Client: What is the target, and where does the binder sit?

Consultant: It is an ABM domain-containing protein from Aureimonas, possibly just one domain of it. The binder, a nanobody, is modelled against a patch of helices. All structures here, and every gain, loss or neutral effect, are computational estimates rather than measurements.

Client: These are the sequences, numbered sequentially along each chain rather than by an antibody scheme.

Target: MLHLIASLRIKPGTGAKVVAAATPCILATRREEGCLRYEMFIDPMDETNVVFVEEWENRELLGRHIETPHVAAWHAAGKPYILSEKVEVIYPERTELLSS

Starting nanobody: QVQLQESGGGLVQPGGSLRLSCIASGRTDSIDFTGWFRQVPGKERTFVSGIFSDDGSTYYVNSVKGRFTISRDRAKNTVYLQMNSLKPEDTAVYYCAAFNFSEIKYYWGQGTQVTVSS

Predicted complex (target, then binder):
């Protein structure tokens, strides 16, 4: 199991356009084998700060996801609004649940 | 190319019902996902409901779950949005959108007005 954090900086005033561009990708990704979590968040204090929080069963299934048509469509539709992007893949050594 | 035409909007009282239609023409075999979006004047478009072409799976934003039902008629290349228990906050222009993931293409309709008012 691995986590992925995609941190985006978007053009001011384009949040709704980014959400619309990402929606088919988000919904299609949630149907994929190995997708345990796929969520998009916008920082309430900074509308240009957008984060995808993802969990995948393994690196191979994440790799298949990256090559899907819906990811390519999202990248193309979102590109005019994205100023920068950082993608981190995190392999936890262990996970501790403090509350639920 | 894909062309989309919405219809079925109108004026209705709170608690009423409307059925929106989105008729697709052109290369309709290229559509992977069809969705309904809505836009209130002065605000951006927001997702309402969607349906995948391959398995017919459906999705709804929380504010419409249990009230709205998306469906399709493949023979007519038409996607429907049955809207029940309508509320004033459902007042918007409703847009049909079709997505082709492999060709990276988005198509939008012209919109149909829904007004929920006493």
């Amino acid at each position: 199991m691995l986590h992925l954090i995609a941190s985006l900086r978007i053009k001011p005033g384009t949040g709704a356009k980014v959400v619309a561009a990402a929606t088919p990708c988000i919904l299609a990704t949630r149907r994929e084998e190995g997708c345990l979590r796929y969520e998009m968040f916008i920082d309430p204090m900074d509308e240009t700060n957008v984060v995808f929080v993802e969990e995948w069963e393994n690196r191979e299934l994440l790799g298949r996801h990256i090559e899907t048509p819906h990811v390519a469509a999202w990248h193309a539709a979102g590109k005019p609004y994205i100023l920068s992007e950082k993608v981190e893949v995190i392999y936890p050594e262990r996970t501790e649940l403090l509350s639920s | 190319q894909v062309q989309l035409q919405e219809s079925g909007g109108g004026l209705v009282q709170p608690g009423g019902s409307l059925r929106l239609s989105c008729i697709a023409s052109g290369r309709t075999d290229s559509i992977d996902f069809t969705g309904w979006f809505r836009q209130v004047p002065g605000k951006e478009r927001t997702f309402v409901s969607g349906i995948f072409s391959d398995d017919g799976s459906t999705y709804y934003v929380n504010s419409v779950k249990g009230r709205f039902t998306i469906s399709r008629d493949r023979a007519k290349n038409t996607v429907y949005l049955q809207m029940n228990s309508l509320k004033p906050e459902d007042t918007a222009v409703y847009y049909c959108a079709a997505f082709n993931f492999s060709e990276i293409k988005y198509y939008w309709g012209q919109g149909t007005q829904v007004t929920v008012s006493s």

Each variant is compared with the reference, the best design so far. How would F99E, in CDR3, change the interaction?

Consultant: It is predicted to weaken it greatly. The binder's Phe99 rests against the target's Pro24, while glutamate leaves no reliable pose. A charge probably suits that nonpolar ring poorly.

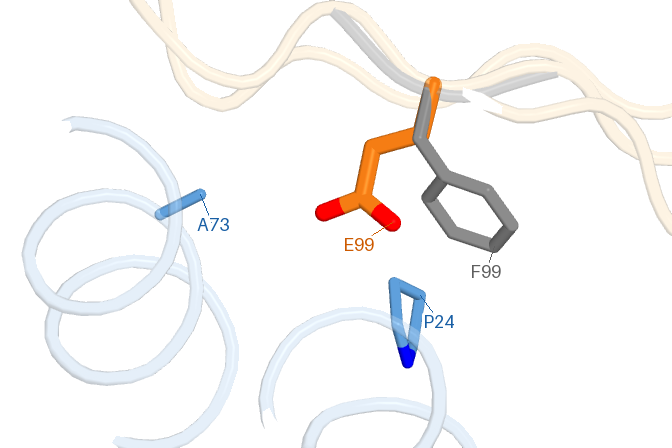
F99E overlaid on the reference pose near target Pro24 and Ala73, with the old side chain gray, the new orange and target residues blue. Throughout, dashed lines are the polar contacts of just the one model drawn; the text follows the consensus of the predictions, so the two can differ.

Client: Is F99W bad news for binding?

Consultant: No, it is predicted to be good news, and becomes the reference. Tryptophan keeps the contact with target Pro24, perhaps covering it better with its broader ring. The binder's Tyr59 gains a hydrogen bond to the backbone of target Leu27, though its Phe33 and Phe101 give up target Pro24 and Pro69, respectively.

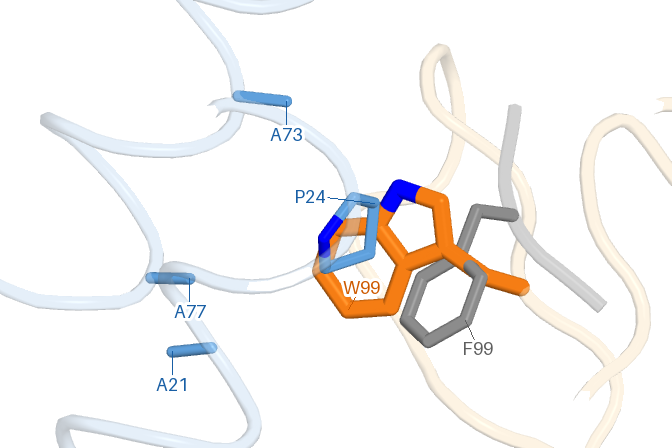
F99W with target Ala21, Pro24, Ala73 and Ala77.

Client: Rate D54Y, in CDR2: helps, hurts or neutral?

Consultant: It hurts badly in the prediction. The binder's Asp54 forms a salt bridge with target Arg31. Tyrosine cannot supply that negative charge, and no dependable pose emerges.

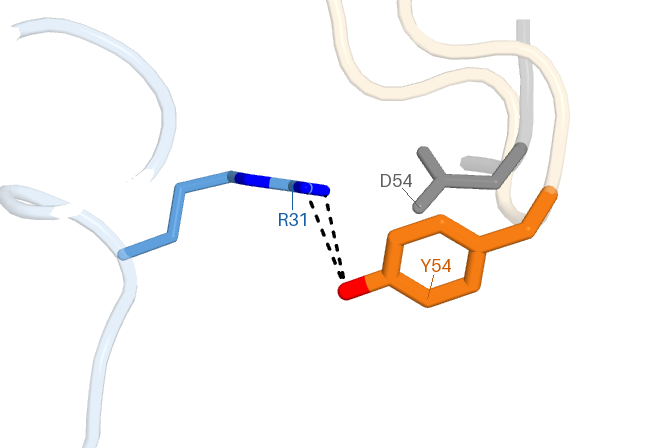
D54Y with target Arg31.

Client: Is the Y59V variant, also in CDR2, a stronger binder?

Consultant: No, it is predicted to be much weaker. Valine still touches target Leu27 but cannot hydrogen-bond to its backbone as tyrosine does. The binder's Tyr106 also loses its backbone bond to target Ala20. Either loss, or valine's branched shape, might contribute.

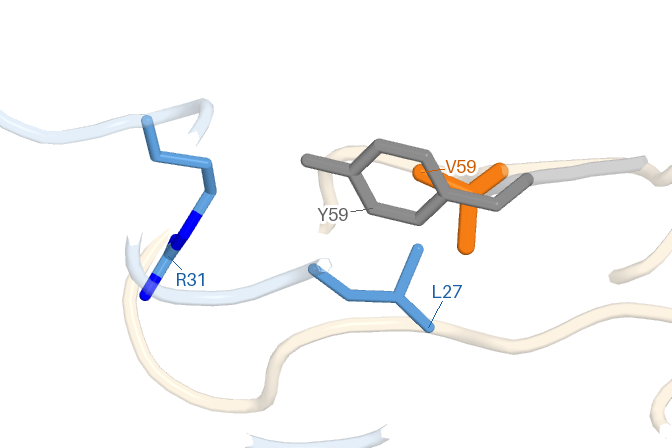
Y59V with target Leu27 and Arg31.

Client: How would Y106R, in CDR3, change the interaction?

Consultant: The prediction is little change, so the reference stays. Tyrosine bonds to target Ala20 and lies against Pro24, whereas arginine only grazes Ala21. New contacts from the binder's framework, Phe37 with target Ala20 and Glu44 with target Lys17, may compensate.

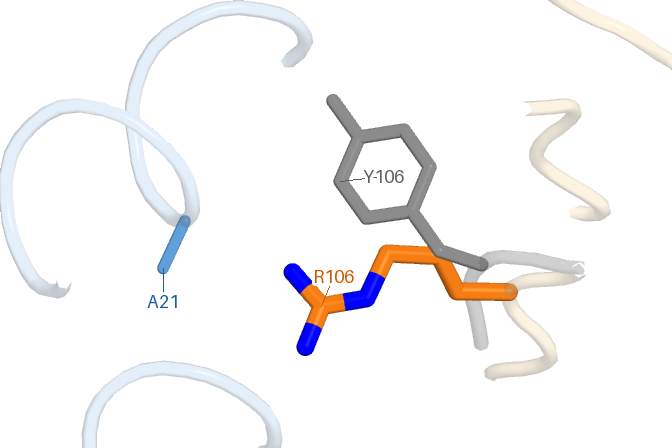
Y106R near target Ala21, with the reference overlaid on the variant's pose.

Client: Is F52W with D54E, both in CDR2, bad news?

Consultant: Yes, very bad news by the prediction. Tryptophan keeps phenylalanine's contacts with target Leu27, Ala28 and Arg31, but glutamate loses the salt bridge despite having the same charge. Its extra length may be at fault, though the pair cannot be separated.

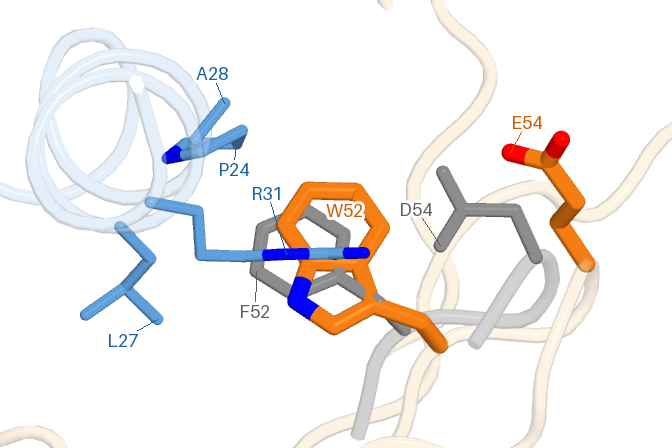
F52W and D54E with target Pro24, Leu27, Ala28 and Arg31.

Client: Rate F33L, in CDR1.

Consultant: It is predicted to help, and joins F99W in the reference. Phenylalanine touches only target Leu27 at this stage, while leucine reaches Pro24 too. The binder's Phe101 trades target Ala73 for Ala28 and Pro69, and its Tyr59 loses the backbone bond. A smaller, flexible hydrophobic side chain may let the loops settle better.

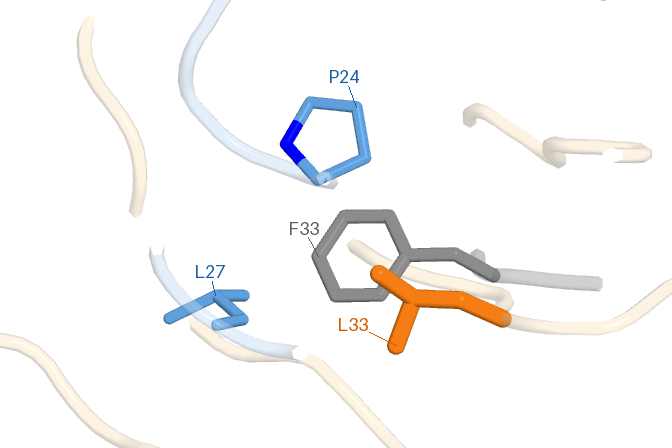
F33L with target Pro24 and Leu27.

Client: Is the Y59F variant stronger?

Consultant: No, it is computed to be weaker. Removing the hydroxyl keeps the ring on target Leu27 but moves its other contact from Arg30 to Arg31. That shift does not clearly explain the loss.

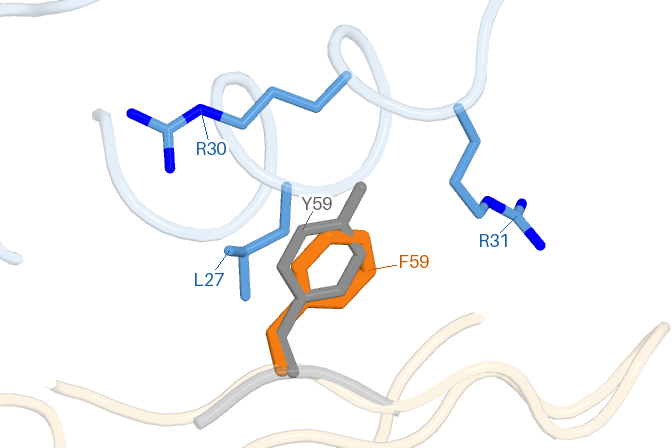
Y59F with target Leu27, Arg30 and Arg31.

Client: How would F52Q change the interaction?

Consultant: It is expected to weaken it sharply. The binder's Phe52 spans target Leu27, Ala28 and Arg31, and with glutamine the pose becomes uncertain. A polar amide is probably a poor replacement for that broad nonpolar face.

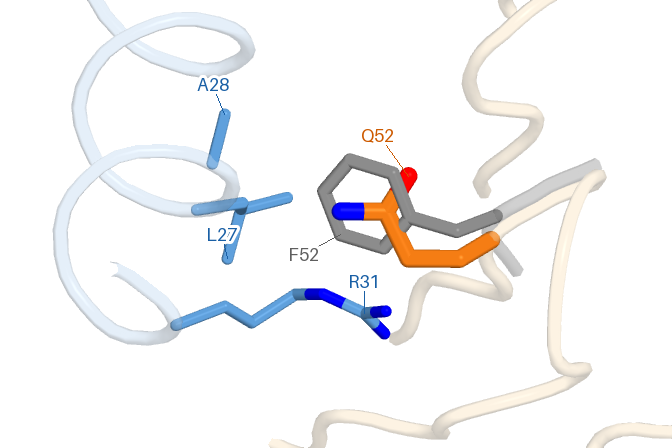
F52Q with target Leu27, Ala28 and Arg31.

Client: Is F52L bad news?

Consultant: Yes, the predicted loss is large, again without a trustworthy pose. Leucine is hydrophobic too, so covering those target residues seems to require the ring's size or flatness as well.

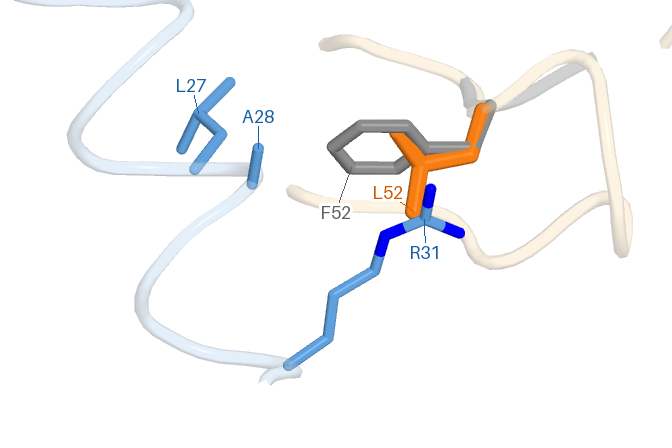
F52L overlaid on the reference pose near target Leu27, Ala28 and Arg31.

Client: Rate D54E together with F101M, in CDR3.

Consultant: The pair is predicted to hurt badly. Glutamate only brushes target Arg31, replacing the salt bridge. Methionine keeps target Pro69 and His70 and adds Ala73, but loses phenylalanine's hold on Pro24 and Ala28. Either substitution could be responsible.

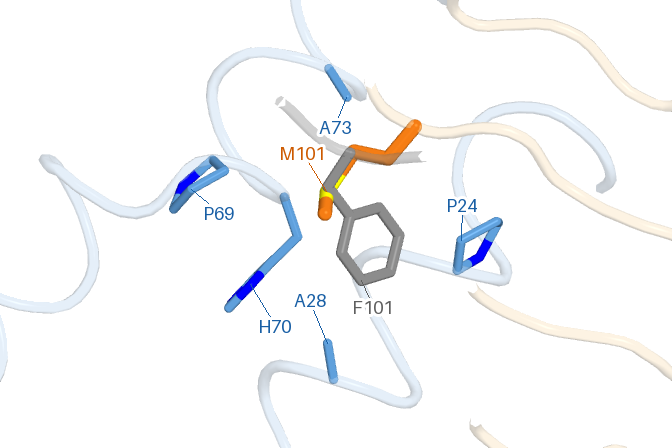
F101M with target Pro24, Ala28, Pro69, His70 and Ala73.

Client: Is the variant with F52T and D54E stronger?

Consultant: No, it is predicted to be far weaker, with no convincing pose. It alters both the ring and the aspartate that meet target Arg31, so the blame cannot be divided.

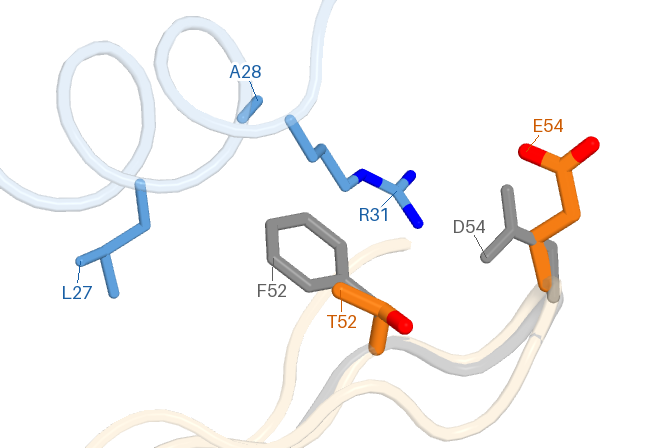
F52T and D54E overlaid on the reference pose near target Leu27, Ala28 and Arg31.

Client: How would L33V with D54A change the interaction?

Consultant: They are predicted to weaken it severely, leaving the pose unresolved. Valine shortens the side chain lying on target Pro24 and Leu27, and alanine removes the charge facing Arg31. Valine's own effect remains unknown.

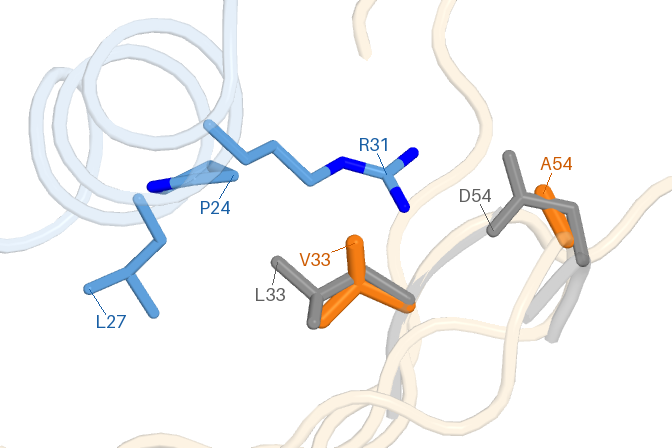
L33V and D54A overlaid on the reference pose near target Pro24, Leu27 and Arg31.

Client: Is D54Q bad news?

Consultant: Yes, it brings a large predicted loss. Glutamine can form hydrogen bonds, yet the salt bridge dwindles to a faint touch on target Arg31. Alongside the glutamate variants, this suggests that both charge and short reach matter.

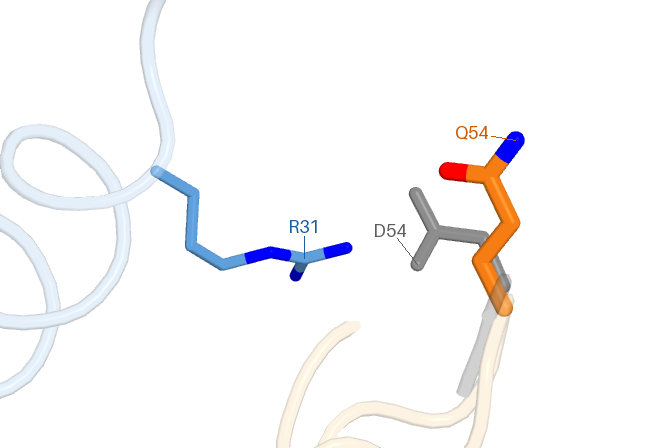
D54Q with target Arg31.

Client: Rate L33A with D54N.

Consultant: They hurt heavily in the prediction, and no reliable pose remains. Alanine offers target Pro24 and Leu27 little surface, while asparagine has aspartate's size without its charge. Both could contribute.

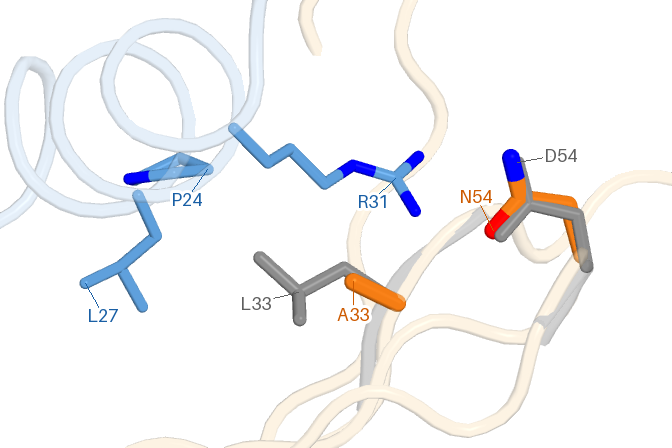
L33A and D54N overlaid on the reference pose near target Pro24, Leu27 and Arg31.

Client: Is the variant with Y59A and Y106H stronger?

Consultant: Yes, it is predicted to be stronger, and both substitutions enter the reference. The binder's Ala59 keeps target Leu27 but loses Arg30. His106 makes no lasting contact, whereas tyrosine bonds to the backbone of target Ala21 and Ala73 and touches Pro24 and Ala77. The binder's Glu44, however, gains a salt bridge with target Lys17. Smaller side chains may permit a better overall fit, but neither substitution can be credited alone.

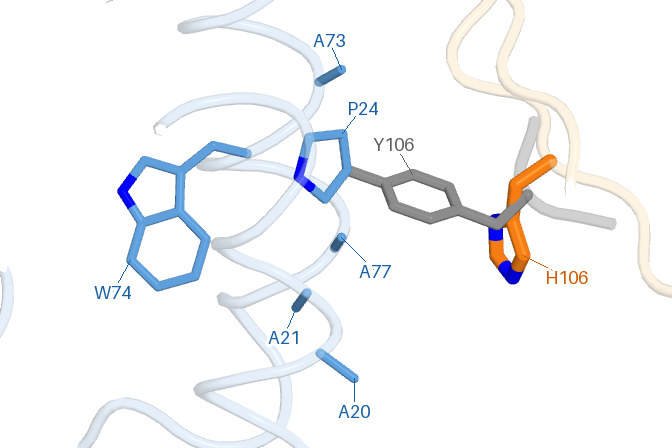
Y106H with target Ala20, Ala21, Pro24, Ala73, Trp74 and Ala77.

Client: How would A59T change the interaction?

Consultant: It is predicted to weaken it. Both residues touch target Leu27, so the contacts offer no explanation. Threonine, like valine, branches next to the backbone, which may fit poorly here.

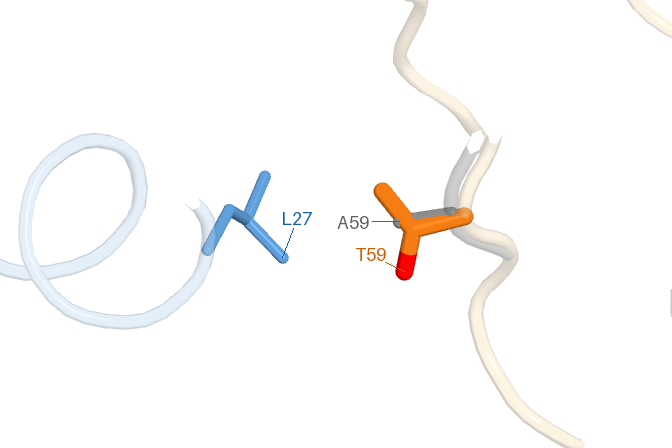
A59T with target Leu27.

Client: Which design is best overall?

Consultant: The one carrying F33L, Y59A, F99W and Y106H. Its modelled interface is confident and its predicted binding far better than the start's.

Final nanobody: QVQLQESGGGLVQPGGSLRLSCIASGRTDSIDLTGWFRQVPGKERTFVSGIFSDDGSTAYVNSVKGRFTISRDRAKNTVYLQMNSLKPEDTAVYYCAAWNFSEIKHYWGQGTQVTVSS

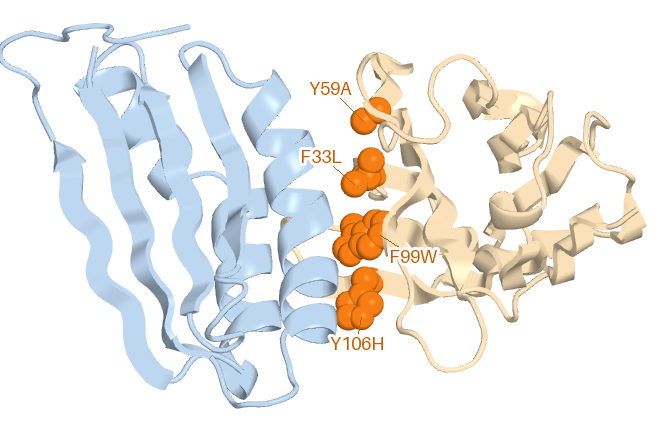
The final complex, with the target pale blue, the binder pale orange and side chains that differ from the start as orange spheres.

Client: What does this target want from a binder?

Consultant: The predictions favor nonpolar cover for target Pro24 and Leu27, with charged partners nearby. On the binder, that means tryptophan at 99, leucine at 33 and phenylalanine at 52. Target Arg31 pairs with the binder's Asp54 and Asp55, and every variant replacing Asp54 fares far worse, even with glutamate.

The binder's Phe101, Ser102 and Ile104 cover the target stretch from Pro69 to Ala76, while framework Phe37 and Phe47 meet target Thr23 and Glu44 pairs with target Lys17. These roles rest mainly on modelled contacts. Binder position 106 appears tolerant, and alanine at 59 is favored in combination with His106.

The predictions argue against glutamate at 99, losing the ring at 52, changing Asp54, and valine, threonine or phenylalanine at 59.